# Side-chain chemistry of a nanobody interface with a SnoaL-like protein

The site considered here, on a SnoaL-like protein from Actinomycetes, mixes aromatic and aliphatic side chains with charged groups and exposed backbone. A binder must cover nonpolar surface while compensating the polar groups from which it displaces water. The binder is a 120-residue nanobody with three variable loops, CDR1, CDR2 and CDR3. All structures and effects described are model-based predictions, untested by experiment.

Target sequence: MTHSTPQITELPKAVTAFLASDATTSPQTTAELFTEQAVVVDDGHTYRGRAAILDWRSGAARAFSYTKTLTSAQQLGAVIEVTERLEGDFPGGRVDLRSSFTLGRNGLIESLTIAAAD

Starting nanobody: QVQLVESGGGMVQPGGSLRLSCAASGFTFSSPRMSWVRRAPGKGPEWVSSIYLRSGNTLYADSVKGRFTISRDNAKNTLYLQMNSLKPEDTALYYCAKLNVVGNQIEFDWGQGTQVTVSS

The predicted pose of the binder on its target:
Amino acid sequence: MTHSTPQITELPKAVTAFLASDATTSPQTTAELFTEQAVVVDDGHTYRGRAAILDWRSGAARAFSYTKTLTSAQQLGAVIEVTERLEGDFPGGRVDLRSSFTLGRNGLIESLTIAAAD
Amino acid sequence: QVQLVESGGGMVQPGGSLRLSCAASGFTFSSPRMSWVRRAPGKGPEWVSSIYLRSGNTLYADSVKGRFTISRDNAKNTLYLQMNSLKPEDTALYYCAKLNVVGNQIEFDWGQGTQVTVSS
């Protein structure tokens, strides 16, 4: 007897590109993954529109050395929920980040919420 | 601005107990993992314990399991560390730390620390 949980075998291209981005990725390249009116909520801070999202990515800095591993990806109605595990030299050594995406026009990201998950 | 103010430190004999508090302000519960971290004299930082403020899920370093209990009061934005069966090796400056997620990166806010001294 097998049990299956709904899971996504492929992520939309904009989602995959966002997850693959890092501090070396052009902030402009990352901002172009979003619709003009997209909203990002990052750890409770809201960035509305592509210009604010560009500023958000331009300000990102890496304080710790860590790796990121994709641990789950599921579609829950219109929402794509992804969990990444960060492991490295910060307090606790491990944290999971949960990102929730919705897509808009032309397959671009319309909303993104990022927060730590337990 | 995020502010973290630790208190409750002091001198205690081996086997004693202390309860540390961390009064937190200036943030919302969007990404609420908090930690206790300690620095012993002449040593680098050592993670002690973490708690996820929403769920209450806890994590402990092996060196403190069974002796220390992390907790919080979300209505008061206060983090606690109950330390029992204290040993001389628990002597350290204890900091409270708040995890932040910024641009798909992580960073921490830190308090000033509260001194715990365990000696006979």

Numbering is sequential along each chain and follows no antibody scheme. Each mutant is built from and compared with the reference, the best design up to that point, and all mutations are in the nanobody.

## The CDR3 tip

G103S leaves predicted affinity essentially unchanged. The backbone of G103, in CDR3, hydrogen-bonds to target D42 and R57. Serine keeps these bonds, adds one to target W56 and rests against W56 and R57. The extra contacts bring no net benefit, and glycine stays.

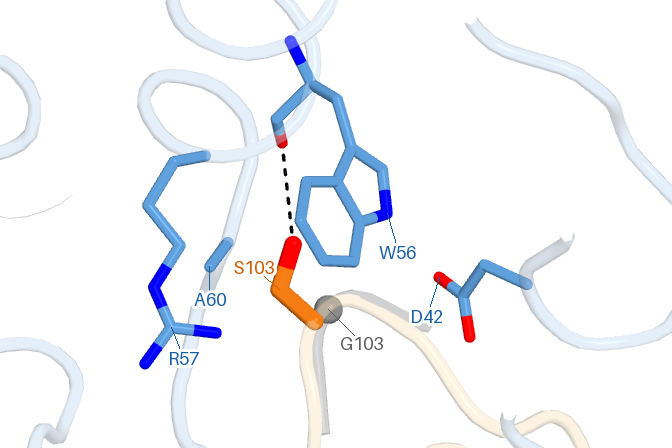
G103S beside target D42, W56, R57 and A60, with the old side chain in gray, the new one in orange and target residues in blue. Each close-up shows one of several predicted models, with close polar atoms joined by dashes; the discussion ignores those that don't recur across predictions.

G103D is predicted to destabilize the complex severely. The model finds no reliable binding geometry, so the fate of the backbone bonds is unknown. A plausible cause is repulsion between the new carboxylate and target D42.

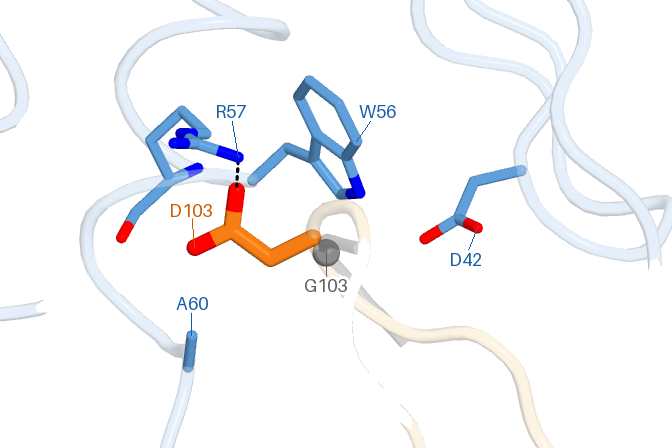
G103D with target D42, W56, R57 and A60.

The double mutant G103F/I106E is strongly disfavored by the calculation and cannot be placed with confidence. In the reference, nanobody I106 lies against target Y66, L86, F90, V95 and L97. Burying a charge in this hydrophobic patch should be costly, and phenylalanine may crowd the loop tip, but the two effects are not separated.

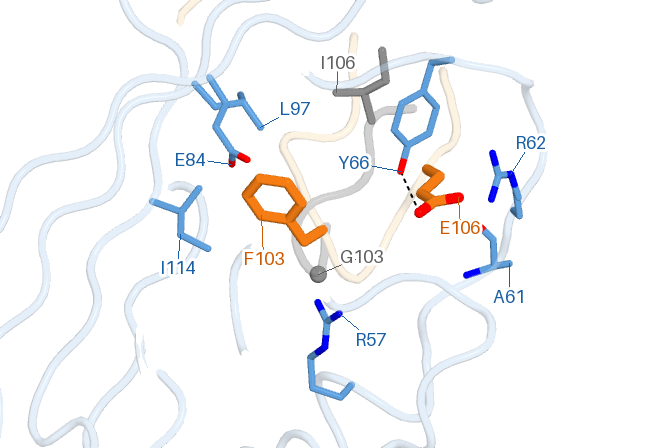
G103F and I106E among target residues including R57, Y66, L97 and I114.

## CDR1, CDR2 and the base of CDR3

R33T, in CDR1, decreases predicted affinity. Arginine hydrogen-bonds to the backbone of target P91 and R94 and lies against V95, whereas threonine only grazes target A116. Nanobody V101 also loses its packing against target D43. Threonine is probably too short to reach the backbone groups that arginine engages.

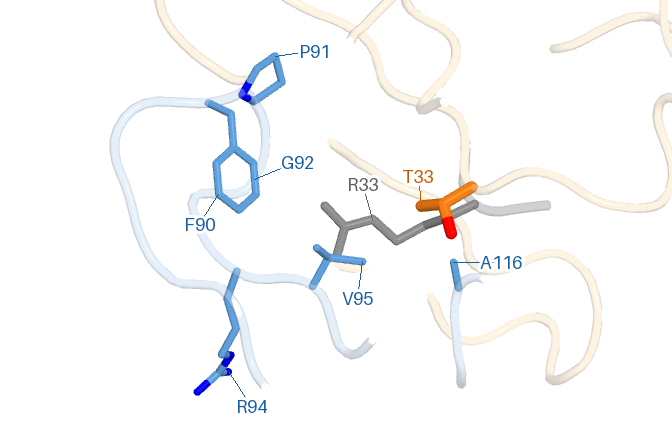
R33T with target residues including P91, R94, V95 and A116.

With S55K and F108Y, the nanobody is much less likely to bind, by the model, and no dependable complex emerges. In the reference, S55 of CDR2 hydrogen-bonds to target D118, and F108 of CDR3 nestles against target F64, F90 and P91. Lysine may fail to reproduce serine's short-range bond, or the tyrosine hydroxyl may fit poorly among nonpolar neighbors.

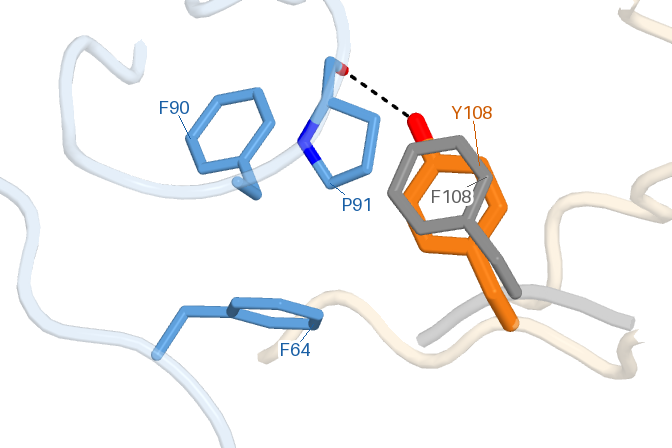
F108Y with target F64, F90 and P91.

## CDR3 along the target's helices and loops

E107D is predicted to stabilize the complex and is carried into the new reference. Both acids only brush target F64. Elsewhere, nanobody N104 gains a hydrogen bond to the backbone of target S21, while G103 loses its bond to target R57. The shorter side chain may let the loop settle differently, though its own contacts do not explain the gain.

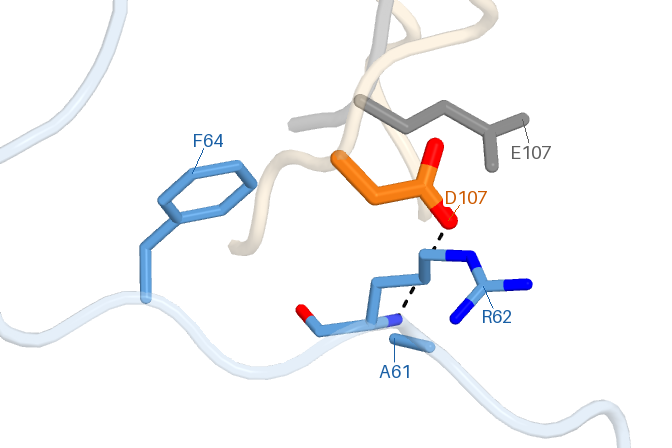
E107D with target A61, R62 and F64.

G103K with N104S is disfavored by the calculation. Lysine regains the backbone bond to target R57, lies along W56 and R57, and bonds to the backbone of S58. Serine bonds to target R57 but gives up asparagine's bonds to target K68 and the backbone of F18, L19 and S21. Nanobody I106 also leaves target L97. The losses apparently outweigh the gains, although neither mutation can be blamed individually.

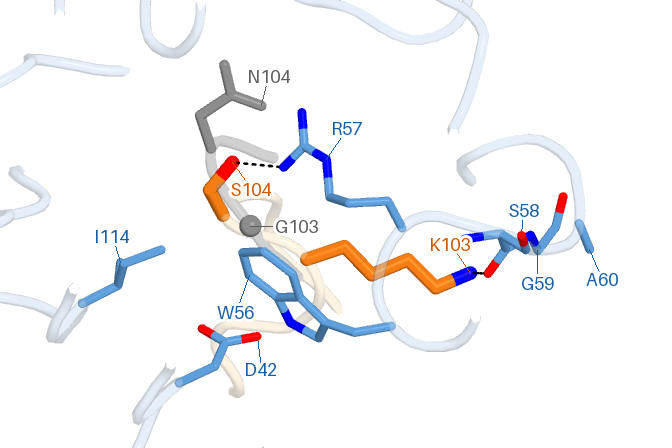
G103K and N104S with target residues including D42, W56, R57 and S58.

D107W sharply decreases predicted affinity. Aspartate has only marginal contact with target F64, and the mutant yields no trustworthy structure for comparison. The bulky indole may disturb the loop, which suggests that a position with little contact can still be constrained.

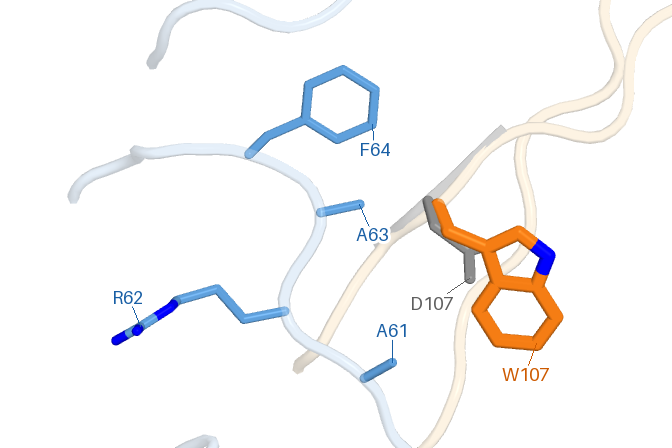
D107W with target A61, R62, A63 and F64.

N57H with N104T is about neutral in the calculation, so the reference stands. In CDR2, histidine preserves asparagine's hydrogen bond to target D118 and adds packing there. Threonine exchanges the bonds to the backbone of target F18, L19 and S21 for packing on F18 and a further bond to target K68. These exchanges may roughly balance.

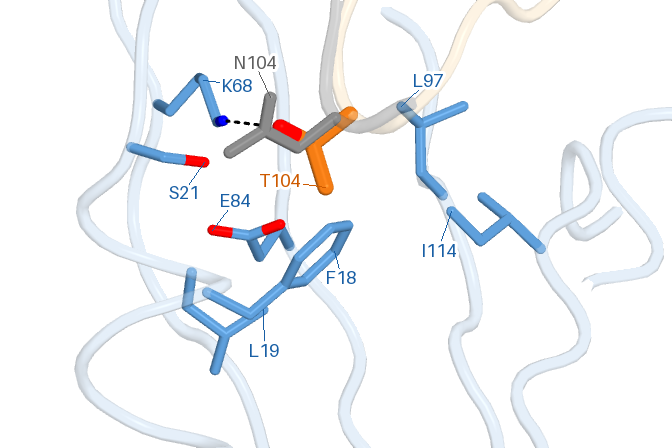
N104T with target residues including F18, L19, S21 and K68.

The mutant I106L/D107N is about as likely to bind as the reference, by the model, and is not retained. Leucine keeps the backbone bond to target Y66 and covers the hydrophobic patch except for L97, while asparagine makes no persistent contact. Nanobody S31, P32 and V102 gain contacts with target D43, A115 and G59, respectively, but V101 lets go of target D43 and G103 of target D42. A similar aliphatic residue thus seems tolerable at 106, at least in this pairing.

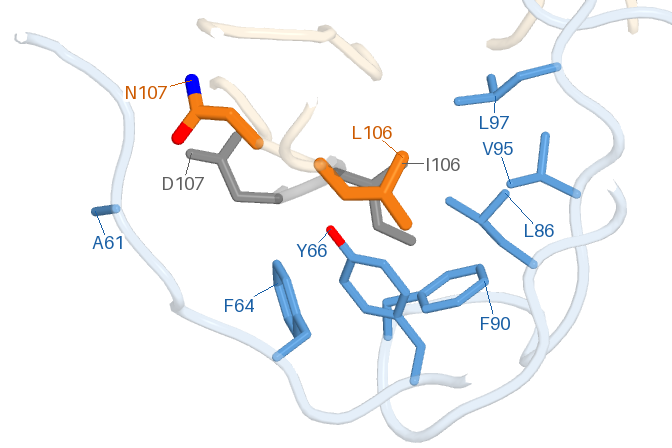
I106L and D107N with target residues including F64, Y66, L86, F90, V95 and L97.

Together, N104A and Q105F increase predicted affinity, and both enter the reference. Alanine replaces asparagine's polar network with packing on target F18 and W56 and a backbone bond to D42. Glutamine, bonded to target Y66 in the starting design, has only glancing contacts by this stage; phenylalanine lies against target D22, R57, A60 and A61.

Nanobody V102 also gains a backbone-to-backbone bond with target A61, nanobody D107 settles against that same residue, and G103 recovers its bond to target R57. The loop appears better seated, perhaps because a methyl group suits the aromatic surface, but the gain belongs to the pair.

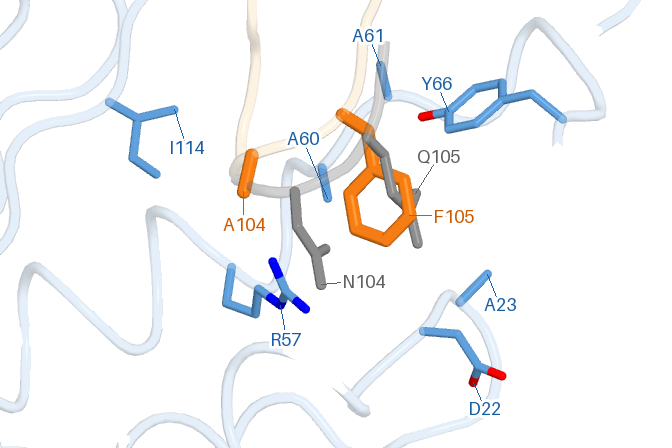
N104A and Q105F with target residues including D22, R57, A60, A61 and Y66.

G103E is predicted to destabilize the complex greatly. Where glycine supports backbone bonds to target D42 and R57, glutamate gives no credible bound arrangement. Since aspartate behaves similarly and serine is tolerated, negative charge near target D42 is a likely cause.

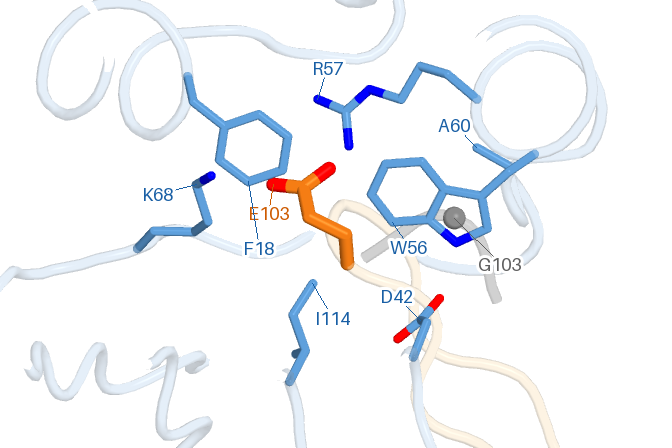
G103E laid onto the reference pose, with target residues including D42, W56, R57 and K68.

## CDR3 and the neighboring loops

The calculation strongly disfavors R33M with A104L. Methionine cannot make arginine's hydrogen bonds to the target backbone and only skims P91. Leucine touches target F18 and L19 but loses alanine's contacts with W56 and D42. Despite new packing on target I114 and A23, CDR3 also loses its backbone bonds to target A61 and R57. Either the missing donor or the added bulk could be responsible.

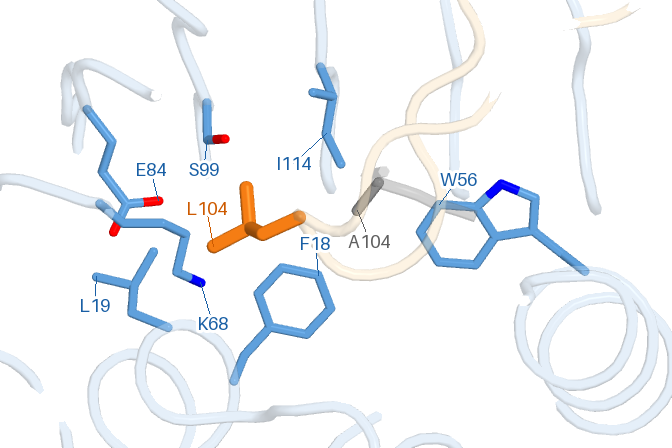
A104L with target residues including F18, L19, W56 and K68.

Predicted affinity falls steeply for R33K with G103A. Lysine retains the bond to the backbone of target R94, but not the contacts with P91 and V95. Alanine keeps glycine's bonds and adds packing on target W56, R57 and A60, yet nanobody A104 loses target D42 and W56, and V102 loses its bond to target A61. Charge alone may not substitute for arginine, or the new methyl may displace its neighbors.

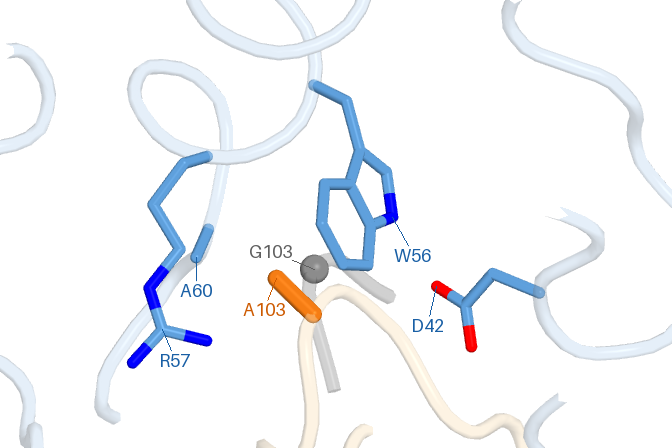
G103A with target D42, W56, R57 and A60.

G103P with F105E makes binding far less likely, by the model. Proline, which has no amide hydrogen and restricts the backbone, touches target W56 and R57 without forming glycine's bonds. Glutamate trades phenylalanine's contacts for bonds to target Y66 and the A23 backbone, with packing on A23 and R62. Nanobody K98 gains a salt bridge to target D43, but V102 and A104 lose their bonds to target A61 and D42. Disruption of this backbone network probably dominates.

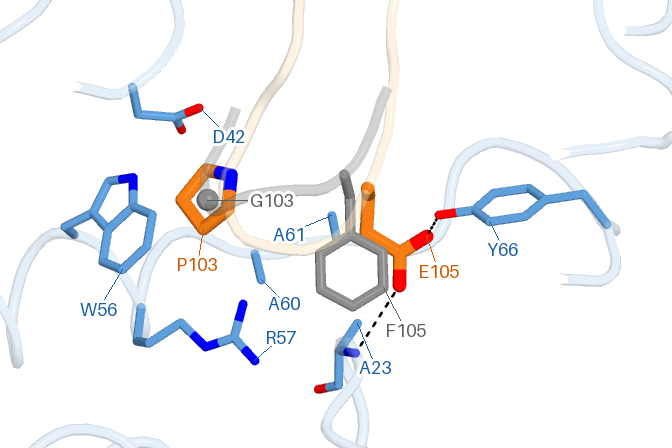
G103P and F105E with target residues including A23, D42, W56, R57 and Y66.

N57K with L99K is predicted to be highly destabilizing, and its placement on the target is uncertain. In the reference, N57 bonds to target D118, while L99 sits loosely near target D43, V95 and A116. Nearby acids do not ensure that lysine is favorable; the cost of desolvating it beside nonpolar residues may be greater than any attraction.

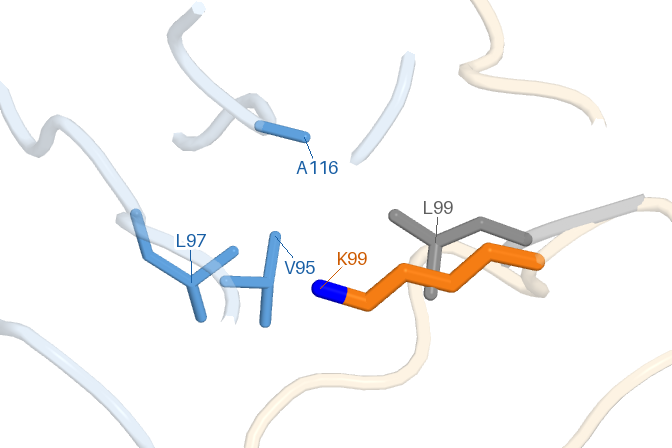
L99K laid onto the reference pose, with target V95, L97 and A116.

V101T with A104N lowers predicted affinity. Valine packs against target D42, D43 and L97 and bonds through its backbone to D43; threonine instead bonds to D42 and touches L97 and I114. Asparagine bonds to target K68 but abandons alanine's contacts with F18, W56 and D42. Backbone bonds from V102 to target A61 and from G103 to target D42 also disappear, suggesting that the polar side chains draw the loop out of position.

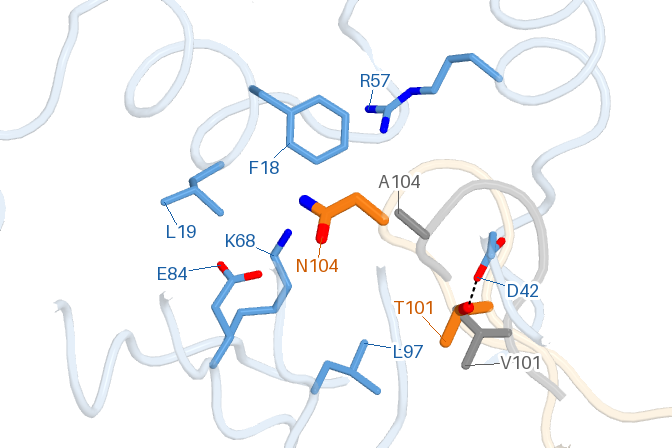
V101T and A104N with target residues including F18, D42, K68 and L97.

The mutant Y52G/V102A is disfavored by the calculation. In CDR2, tyrosine covers target A117 and D118, whereas glycine scarcely reaches D118. Alanine lacks valine's backbone bond to target A61 and only brushes D42 and A60. Nanobody L53 gains a backbone bond to target D118, but R33, N57 and V101 lose interactions with target P91, D118 and L97, respectively. The larger side chains may help hold the loops in shape.

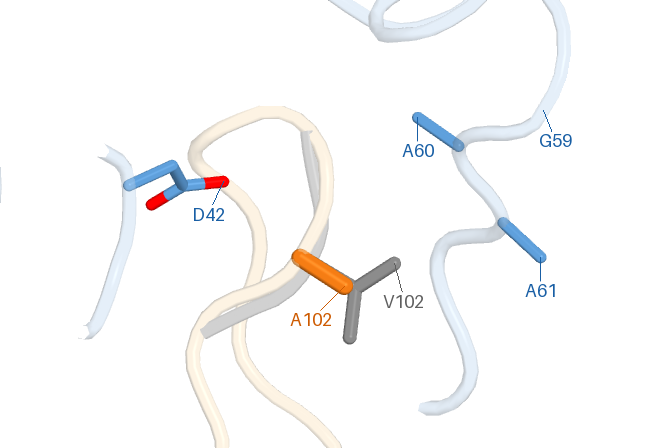
V102A with target D42, G59, A60 and A61.

L53P with F105Q is predicted to stabilize the complex and becomes the reference. In CDR2, leucine has no lasting contact, whereas proline rests on target D118. Glutamine, the starting residue at 105, gives up most of phenylalanine's packing but keeps target A61 and bonds to Y66. Nanobody R33 exchanges its contacts with target P91 and V95 for a salt bridge to D118; nanobody L99 packs against target V95, and S55 loses its bond to target D118. Proline may stiffen CDR2 usefully, although its contribution cannot be separated from that of glutamine.

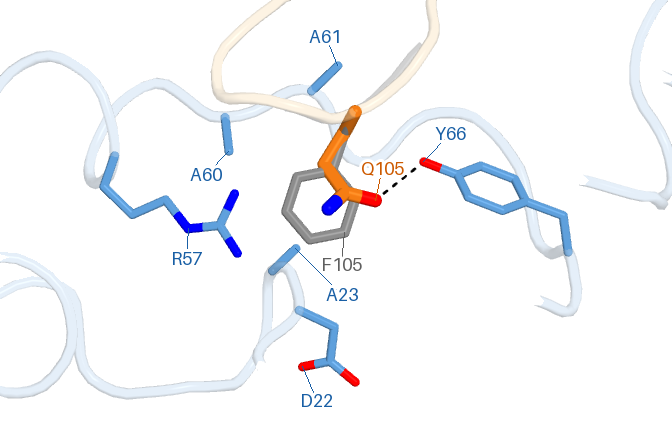
F105Q with target D22, A23, R57, A60, A61 and Y66.

## The assembled interface

The best design overall carries L53P, N104A and E107D, and the calculation favors it over the starting nanobody by a wide margin, with a confidently predicted interface.

Final nanobody: QVQLVESGGGMVQPGGSLRLSCAASGFTFSSPRMSWVRRAPGKGPEWVSSIYPRSGNTLYADSVKGRFTISRDNAKNTLYLQMNSLKPEDTALYYCAKLNVVGAQIDFDWGQGTQVTVSS

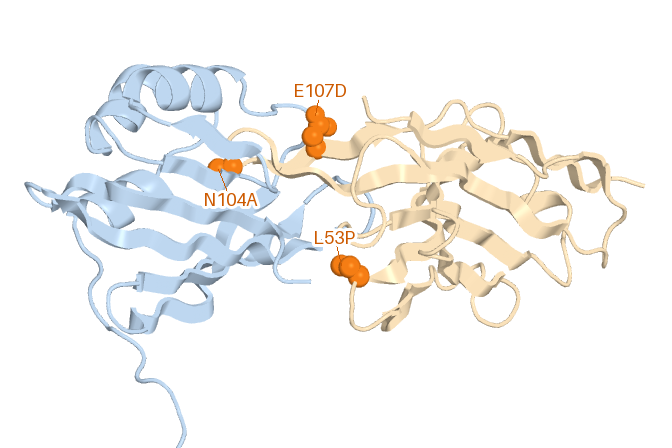
The final complex, with the target in pale blue, the nanobody in pale orange and side chains that differ from the start as orange spheres.

The predictions favor a binder that combines hydrophobic coverage with backbone hydrogen bonds. An aliphatic residue at 106 covers target Y66, L86, F90 and V95, F108 meets target F64, F90 and P91, and framework residues V37, W47 and W110 gather around target P91. The backbone of nanobody residues 101 to 104 bonds to target D42, D43, R57 and A61. This arrangement fares best with valines at 101 and 102, glycine at 103 and alanine at 104, although serine at 103 is tolerated in the starting design. Position 105 accommodates glutamine or phenylalanine, and aspartate is preferred to glutamate at 107.

Outside CDR3, the model favors arginine at 33, which reaches both the backbone of target R94 and the carboxylate of target D118, with nanobody Y52, P53 and R54 clustered around that acid. Single mutations argue against an acid at 103, threonine at 33 and tryptophan at 107. Paired mutations suggest, less firmly, avoiding charge at 99 or 106, proline at 103, bulk at 103 or 104, and loss of the ring at 52. Throughout, new side-chain contacts seldom raise predicted affinity when they cost CDR3 its backbone bonds to the target.